# Side Chains at an Interface: A Nanobody Against CheW

The target is the purine-binding chemotaxis protein CheW from a Syntrophomonadaceae bacterium.

Target sequence: MDNIQVVAFRLGESTFAVDIMKVKEILKTQPVTKLPVSDLSLLGVIKVRGKIVPVVDSRAKLGIENTDMTDNSRLLLVEKAGTTVGMLVDEVTEVMTINQEQIEKAEDIGVSIENTGCIVGVAKIEDKLMTFLDTDLLL

Starting nanobody, numbered sequentially along the chain shown: EVQLVESGGGLVQPGGSLRLSCAASGGTISRFAVGWFRQAPGKEREFVAAIDSNLGVIAYADSVKGRFTISADNSKNTAYLQMNSLKPEDTAVYYCAKQYGLSYLDWGQGTLVTVSS

A model of the two together, with the target as the first chain:
Amino acid sequence: MDNIQVVAFRLGESTFAVDIMKVKEILKTQPVTKLPVSDLSLLGVIKVRGKIVPVVDSRAKLGIENTDMTDNSRLLLVEKAGTTVGMLVDEVTEVMTINQEQIEKAEDIGVSIENTGCIVGVAKIEDKLMTFLDTDLLL
Amino acid sequence: EVQLVESGGGLVQPGGSLRLSCAASGGTISRFAVGWFRQAPGKEREFVAAIDSNLGVIAYADSVKGRFTISADNSKNTAYLQMNSLKPEDTAVYYCAKQYGLSYLDWGQGTLVTVSS
Repeated sequence: MDNIQVVAFRLGESTFAVDIMKVKEILKTQPVTKLPVSDLSLLGVIKVRGKIVPVVDSRAKLGIENTDMTDNSRLLLVEKAGTTVGMLVDEVTEVMTINQEQIEKAEDIGVSIENTGCIVGVAKIEDKLMTFLDTDLLL
Repeated sequence: EVQLVESGGGLVQPGGSLRLSCAASGGTISRFAVGWFRQAPGKEREFVAAIDSNLGVIAYADSVKGRFTISADNSKNTAYLQMNSLKPEDTAVYYCAKQYGLSYLDWGQGTLVTVSS
């Protein structure tokens, strides 16, 4: 039985989790330098310790209405293919340890994965739903 | 703030079926996960099932897997709990609630299910 640590966060009113080993750090939001691109999930770039980091908002890919940032909003700096990407989230709820057997694969519990492909499974933690994401597929 | 109203409880014989409804107003049910809970007399409230209809994710308590089915009809702004193969230990007041982050809020008033010969 393997325990893993996850970062639980909110997009809209839904709760998600990712493996903490994928998260380099969690920052307060900062002004994003917007880019004139057609990809609506790409909000722009920020500068972190002298490096340019792209900032994405994955709400549209998950069918979640885009809302304005608040004081609770955070940037999750996530490793993807050797680079760092900032994922905008509405709130970081908790870092917690879970048992991997608490994560049920989407197909094993009747979840449709037709539309996202980035949902790896669902965990029921202390009676709460948490949707486990693969950040490599999401971002 | 969402108002949730449970209905559909009643008296049923062991092996029977009931369908519970959780009708929402003041909010859109597809924007949040809905959880069903139950509380038998003298026992702690326990989780039964939850659905996030936008993401298409569902979870069940082990004690109800294969017997209960949770669903939602977004056009009616209502979640449902279909309860089959009912047992006396399923007797409880059933509640629905909205999940927000790692909390459940906006609990309904409850609907009583009695499974008895």

Every structure and every binding outcome described here comes from computation; none has been measured in the laboratory.

## Leu55Lys

Leu55 sits in the nanobody's CDR2, where its greasy side chain rests against Phe16 on a strand of the target. The first replacement, Leu55Lys, puts a long, positively charged chain in its place.

The variant is far inferior by the score, so the starting design remains the best design so far. The model gives no placement of Lys55 reliable enough to read contacts from. A likely reason is that a charged group is a poor partner for the hydrophobic ring of Phe16.

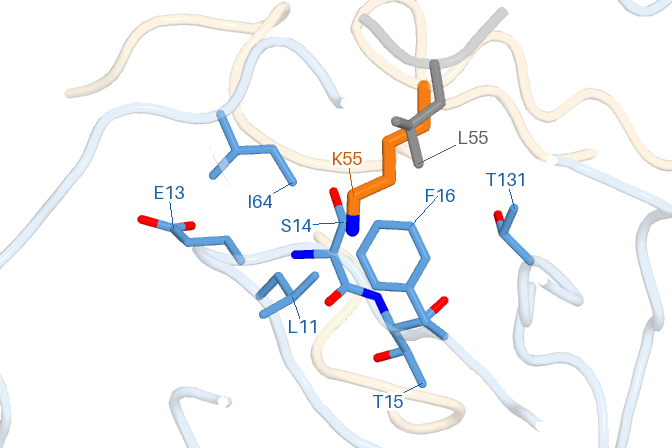
Leu55Lys laid onto the earlier design's pose, with the old side chain in gray, the new one in orange and target residues including Phe16, Ile64 and Thr131 in blue. These views use one predicted model apiece and draw its polar contacts as dashes; only those that persist from model to model count as bonds in the text.

## Leu102His

Leu102 belongs to CDR3 and packs against the target's Thr93 and Glu94. Leu102His exchanges a purely hydrophobic side chain for a polar ring.

By the score this round is inferior, and Leu102 stays. His102 does find partners: its side chain hydrogen-bonds to Thr93 and packs on Thr93 and Lys128, while its backbone hydrogen-bonds to Lys128. The extra hydrogen bonds evidently do not make up for what is lost, perhaps because the polar ring gives less hydrophobic contact than leucine.

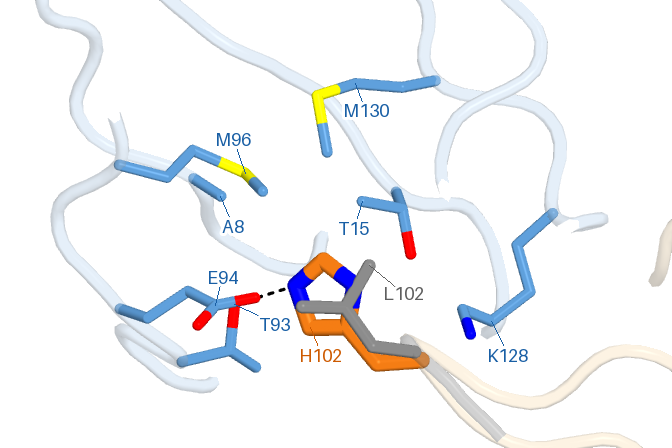
Leu102His beside target residues Thr93, Glu94, Met96 and Lys128.

## Arg31Glu/Gly101Asp

This round makes two replacements. In CDR1, Arg31 forms a salt bridge with the target's Glu65, and Arg31Glu reverses its charge. In CDR3, Gly101 has no side chain and offers its backbone for a hydrogen bond to Thr15; Gly101Asp adds an acidic group there.

The pair is far inferior by the score, and neither replacement is kept. No trustworthy contacts can be read for either new residue. Glu31 would set negative charge against negative charge at Glu65, which probably hurts, but the two changes came together and their shares cannot be separated.

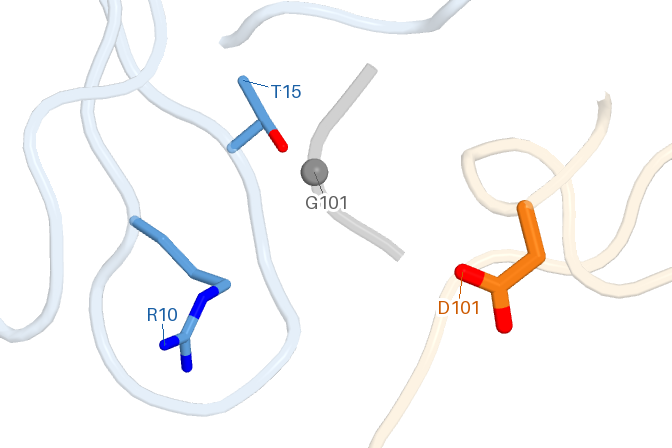
Gly101Asp laid onto the earlier design's pose, near target residues Arg10 and Thr15.

## Tyr100Phe

Tyr100, in CDR3, packs against Arg10 and Glu13 of the target and hydrogen-bonds to Arg10. Tyr100Phe removes only the hydroxyl group and keeps the aromatic ring.

The result is level by the score with the best design so far, which is left unchanged. Phe100 still packs on Arg10 and Glu13, but the hydrogen bond is gone. The inference is that this hydrogen bond contributes little to predicted binding, and that the ring's packing is enough to hold the position.

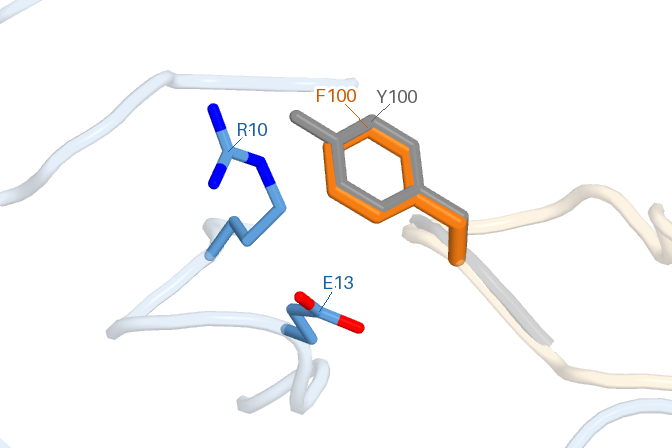
Tyr100Phe against target residues Arg10 and Glu13.

## Phe32His

Phe32 lies in CDR1 and makes only marginal contact with the target's Glu13. Phe32His swaps its hydrophobic ring for a smaller, more polar one.

The variant turns out far inferior by the score, and Phe32 is retained. Yet His32 packs on Glu13 more fully than Phe32 did. The contacts therefore do not explain the drop.

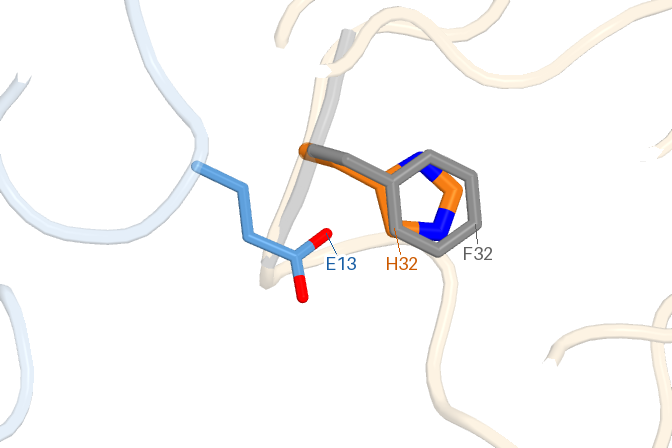
Phe32His beside target residue Glu13.

## Ala59Asn

Ala59, toward the end of CDR2, just grazes Lys124 and Leu129 of the target. Ala59Asn provides a larger, polar side chain at the same spot.

Neither superior nor inferior by the score, the variant is not carried forward. Asn59 now packs properly on Lys124 and Leu129, and the nanobody's Val57 gains contact with Leu129. Against that, Phe47 loses its packing on Lys124, and Lys65 comes close to Lys124, placing like charges near each other. These gains and losses may roughly cancel.

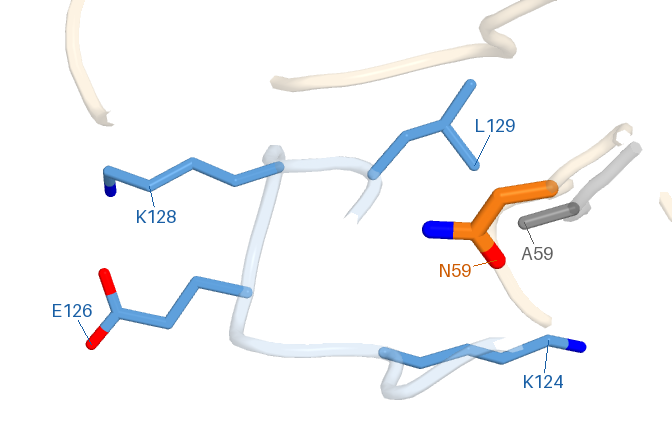
Ala59Asn among target residues Lys124, Glu126, Lys128 and Leu129.

## Tyr100Lys/Leu102Ile

Two CDR3 positions change together. Tyr100 packs on Arg10 and Glu13 and hydrogen-bonds to Arg10; Tyr100Lys makes it a flexible, positive chain. Leu102 packs on Thr93 and Glu94; Leu102Ile alters only the branching of a hydrophobic side chain.

This combination is far inferior by the score, so both original residues stay. The model supports no firm contacts for Lys100 or Ile102. Lysine gives up the aromatic ring and brings positive charge toward Arg10, a plausible source of trouble, though the joint test cannot assign the loss to either replacement.

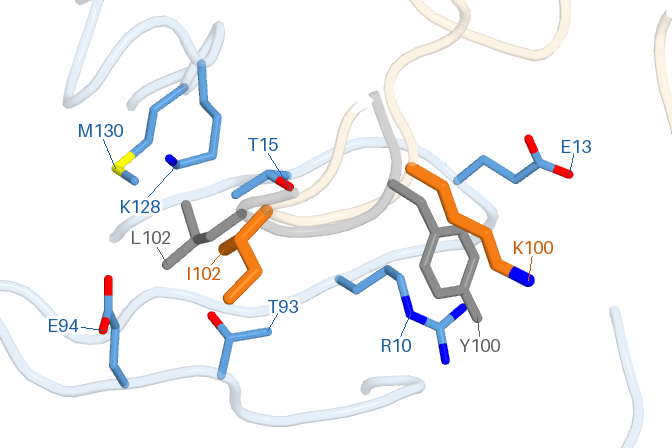
Tyr100Lys and Leu102Ile near target residues Arg10, Glu13, Thr93 and Glu94.

## Val57Ala/Tyr100Phe

Val57, in CDR2, packs on Val122, a strand residue of the target. Val57Ala trims that side chain. Tyr100Phe, already seen alone, appears again here, removing the hydroxyl that hydrogen-bonds to Arg10.

The double variant is superior by the score and becomes the best design so far, so Ala57 and Phe100 are both carried forward. Ala57 still packs on Val122, and Phe100 keeps its packing on Arg10 and Glu13. Since Tyr100Phe alone made no difference, the gain seems to depend on Val57Ala, but that replacement is never tried by itself. The listed contacts do not show why a smaller residue should help.

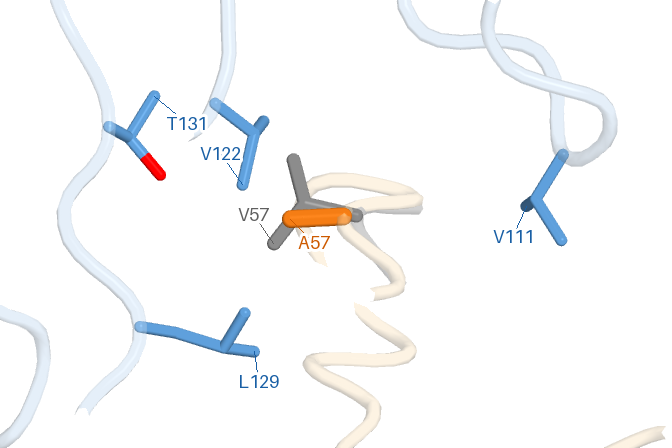
Val57Ala beside target residues Val111, Val122, Leu129 and Thr131.

## Tyr104Gln

Tyr104, late in CDR3, packs on the target's Asp127 and Lys128, and its side chain hydrogen-bonds to the backbone of Asp127. Tyr104Gln keeps a polar group but removes the aromatic ring.

The outcome is far inferior by the score, and Tyr104 remains. Gln104 has no dependable modelled contacts. The probable loss is the broad face of the ring, which glutamine cannot replace.

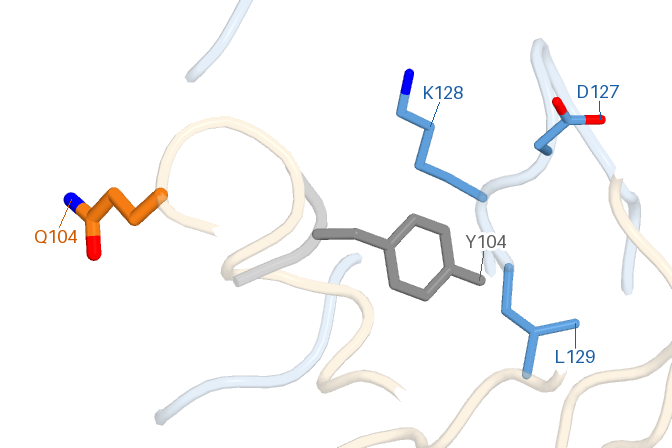
Tyr104Gln laid onto the earlier design's pose, near target residues Asp127, Lys128 and Leu129.

## Phe32Leu/Asn54Gly

Phe32 in CDR1 now packs on Glu13 in the best design so far, and Phe32Leu replaces its ring with a smaller hydrophobic chain. In CDR2, the side chain of Asn54 hydrogen-bonds to the backbone of Leu62, on a target helix; Asn54Gly deletes that side chain.

Together they are inferior by the score, and neither is adopted. Leu32 still packs on Glu13, whereas Gly54 holds no steady contact with the target. The missing hydrogen bond to Leu62 is a reasonable suspect, but this pairing does not isolate it.

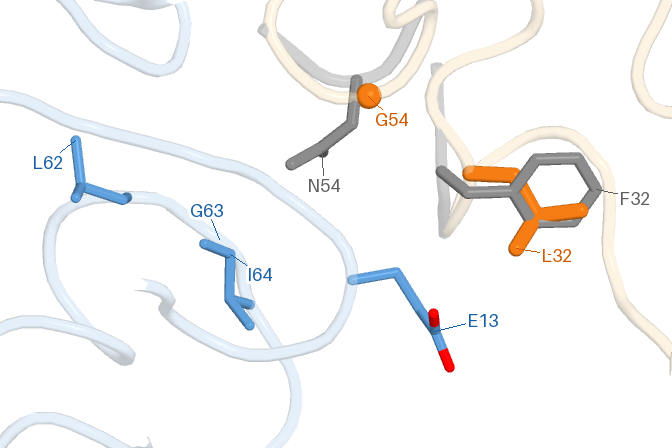
Phe32Leu and Asn54Gly near target residues Glu13, Leu62, Gly63 and Ile64.

## Leu102Trp

Position 102 in CDR3 is revisited. Leu102 packs on Thr93 and Glu94, and Leu102Trp substitutes a much larger aromatic side chain.

The variant is superior by the score and is the new best design so far, with Trp102 joining Ala57 and Phe100. Trp102 packs across Thr15, Thr93, Met96, Ile125, Glu126, Lys128 and Met130, and its side chain hydrogen-bonds to Glu126. The backbone of neighboring Gly101 also gains a hydrogen bond with the backbone of Glu13. The likely reason is size: the broad, mostly hydrophobic ring system covers far more of the target than leucine can.

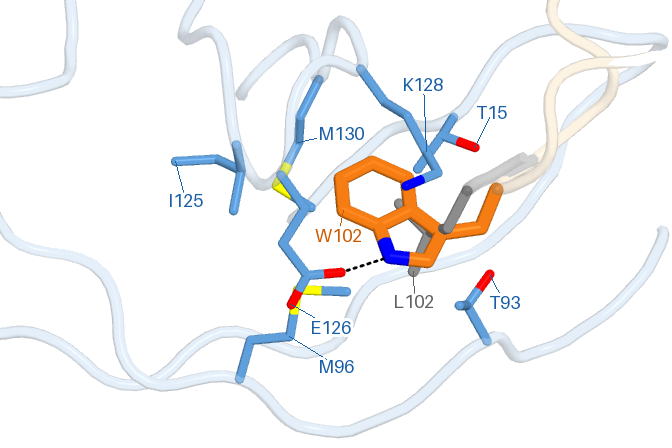
Leu102Trp among target residues Thr93, Met96, Ile125, Glu126 and Met130.

## Leu55Ile

Leu55 in CDR2 still packs on the target's Phe16. Leu55Ile retains the hydrophobic character and the size but moves the branch point.

By the score the two are on a par, and Leu55 stays. Ile55 packs on Thr131, a strand residue, instead of Phe16. This site seems to accept either branched hydrophobic chain, even when the exact partner shifts.

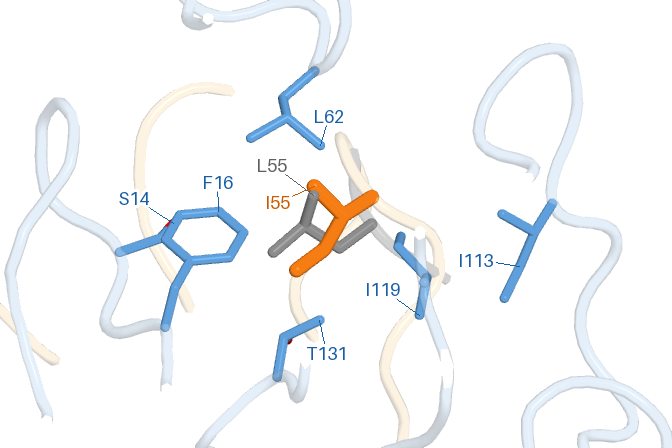
Leu55Ile beside target residues Phe16, Leu62, Ile113 and Thr131.

## Gln99Lys/Phe100Trp

Both positions are in CDR3. Gln99 packs on Lys128, and its side chain hydrogen-bonds to the backbone of Leu129; Gln99Lys makes it positively charged. Phe100 packs on Arg10 and Glu13; Phe100Trp enlarges the ring.

The pair is far inferior by the score, leaving Gln99 and Phe100 in place. Neither new side chain has a pose worth interpreting. Lys99 would bring positive charge toward Lys128, which may well be unfavorable, but the separate effect of Trp100 remains unknown.

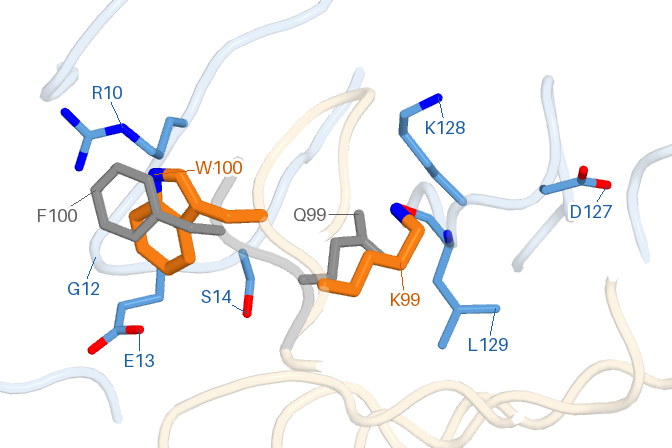
Gln99Lys and Phe100Trp laid onto the earlier design's pose, near target residues Arg10, Glu13, Lys128 and Leu129.

## Trp102Asp

Trp102 now packs on seven target residues, from Thr15 to Met130, and hydrogen-bonds to Glu126. Trp102Asp puts a small, negatively charged side chain in its place.

This is far inferior by the score, and Trp102 is kept. Asp102 packs only on Lys128, to which its backbone also hydrogen-bonds. Elsewhere, the nanobody's Lys65 forms a salt bridge with Glu104, while Ala59 loses its packing on Lys124. The new salt bridge does not rescue the design, presumably because so much hydrophobic contact has gone.

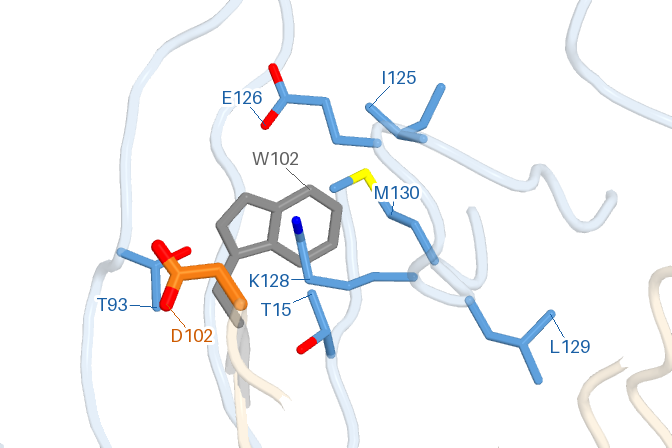
Trp102Asp near target residues Thr93, Ile125, Glu126, Lys128 and Met130.

## Asn54Met

Asn54 in CDR2 hydrogen-bonds through its side chain to the backbone of Leu62. Asn54Met offers a longer, hydrophobic chain that cannot make such a bond.

The replacement is inferior by the score, so Asn54 stays. Met54 packs on Ile113, in a target loop, but the hydrogen bond to Leu62 is lost, and Trp102 no longer touches Glu126. New hydrophobic contact apparently does not repay the lost polar ones.

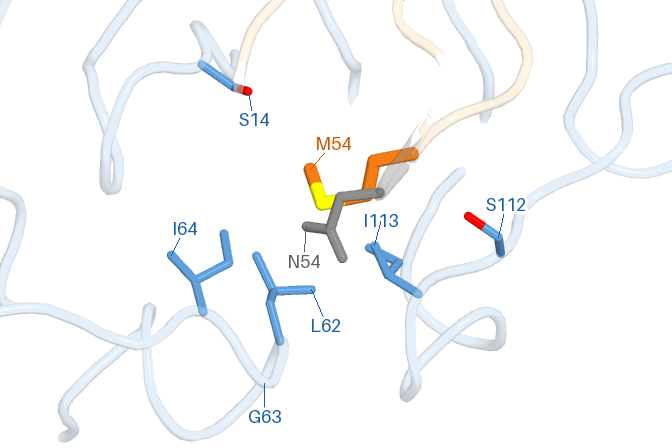
Asn54Met beside target residues Leu62, Gly63, Ile64 and Ile113.

## Leu55Ala

Leu55 packs on Phe16, as before. Leu55Ala keeps the site hydrophobic but cuts the side chain short.

The shorter residue is inferior by the score, and Leu55 remains. Ala55 still reaches Phe16, and its backbone hydrogen-bonds to Thr131. However, Phe32 loses its packing on Glu13, Asn54 its hydrogen bond to Leu62, and Gly101 its backbone bond with Glu13. Alanine is probably too small to fill the space leucine occupies.

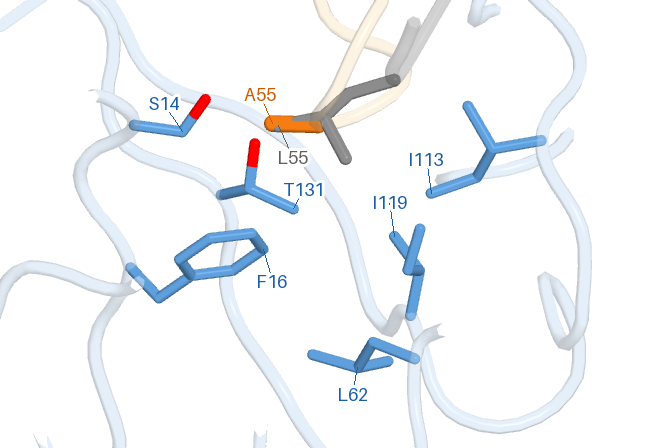
Leu55Ala among target residues Phe16, Leu62, Ile113 and Thr131.

## Leu55Asn/Ala57Val

Two CDR2 residues change. Leu55, packed on Phe16, becomes polar in Leu55Asn. Ala57, packed on Val122, returns to the starting design's valine in Ala57Val.

Taken together they are far inferior by the score, and both are set aside. Asn55 packs on Ile113 rather than Phe16, Val57 touches Val122 and Leu129, and Asn54 loses its hydrogen bond to Leu62. A polar side chain facing hydrophobic Ile113 is a likely weakness, although Ala57Val may share the blame.

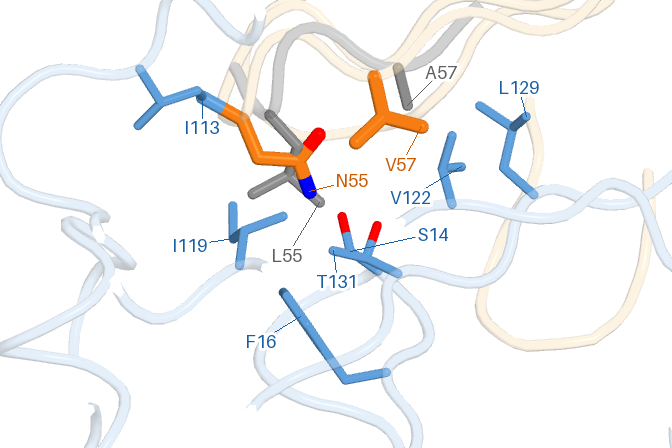
Leu55Asn and Ala57Val near target residues Phe16, Ile113, Val122 and Leu129.

## Phe100Arg

Phe100 in CDR3 packs on Arg10 and Glu13. Phe100Arg trades the ring for a long, positively charged chain.

The score puts it level with the best design so far, which therefore stands. Arg100 packs on the same two residues and forms a salt bridge with Glu13, but it also sits close to the like-charged Arg10. Attraction and repulsion may offset each other.

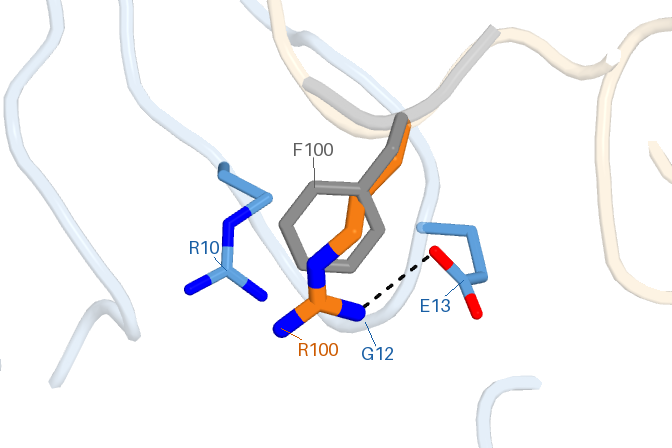
Phe100Arg beside target residues Arg10, Gly12 and Glu13.

## The Final Design

The overall best is the starting nanobody with Val57Ala, Tyr100Phe and Leu102Trp. It is far superior to the start by the score, and its interface is modelled with confidence.

Final nanobody sequence: EVQLVESGGGLVQPGGSLRLSCAASGGTISRFAVGWFRQAPGKEREFVAAIDSNLGAIAYADSVKGRFTISADNSKNTAYLQMNSLKPEDTAVYYCAKQFGWSYLDWGQGTLVTVSS

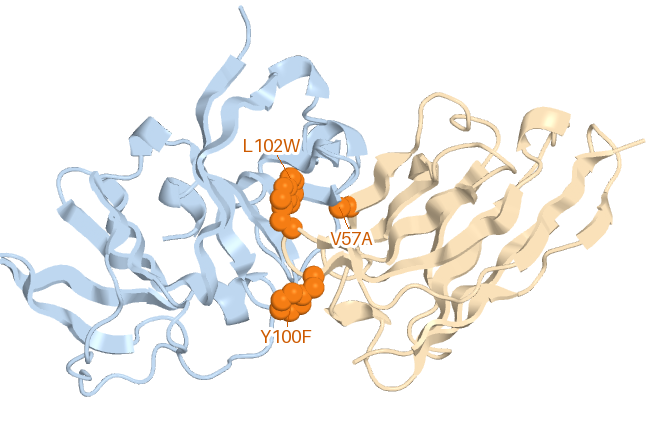
The whole final complex, with the target in pale blue, the nanobody in pale orange and the side chains that differ from the start as orange spheres.

## What This Target Wants from a Binder

The predictions favor a large aromatic residue at nanobody position 102, where tryptophan spreads over the surface from Thr15 to Met130. Histidine and aspartate both fall short there. At position 55, they favor a leucine or isoleucine: alanine is too small, lysine fares badly, and asparagine does too, though only in a joint test.

Position 54 appears to need a side chain that can hydrogen-bond to the backbone of Leu62, as asparagine does. Position 104 favors tyrosine over glutamine, and position 32 favors phenylalanine over histidine for reasons the contacts leave open. Position 100 is more tolerant, accepting tyrosine, phenylalanine or arginine; lysine and tryptophan appear only in failing pairs. A small residue at 57 looks helpful, but it was never isolated.

Charge deserves care. Arg31 and Lys98 pair with the target's Glu65 and Glu13, so basic residues suit those places, although Lys98 was never varied and Arg31 only alongside another change. What the predictions advise against is charge at position 55, an acid at 102, and giving up broad hydrophobic or aromatic contact for an isolated polar one.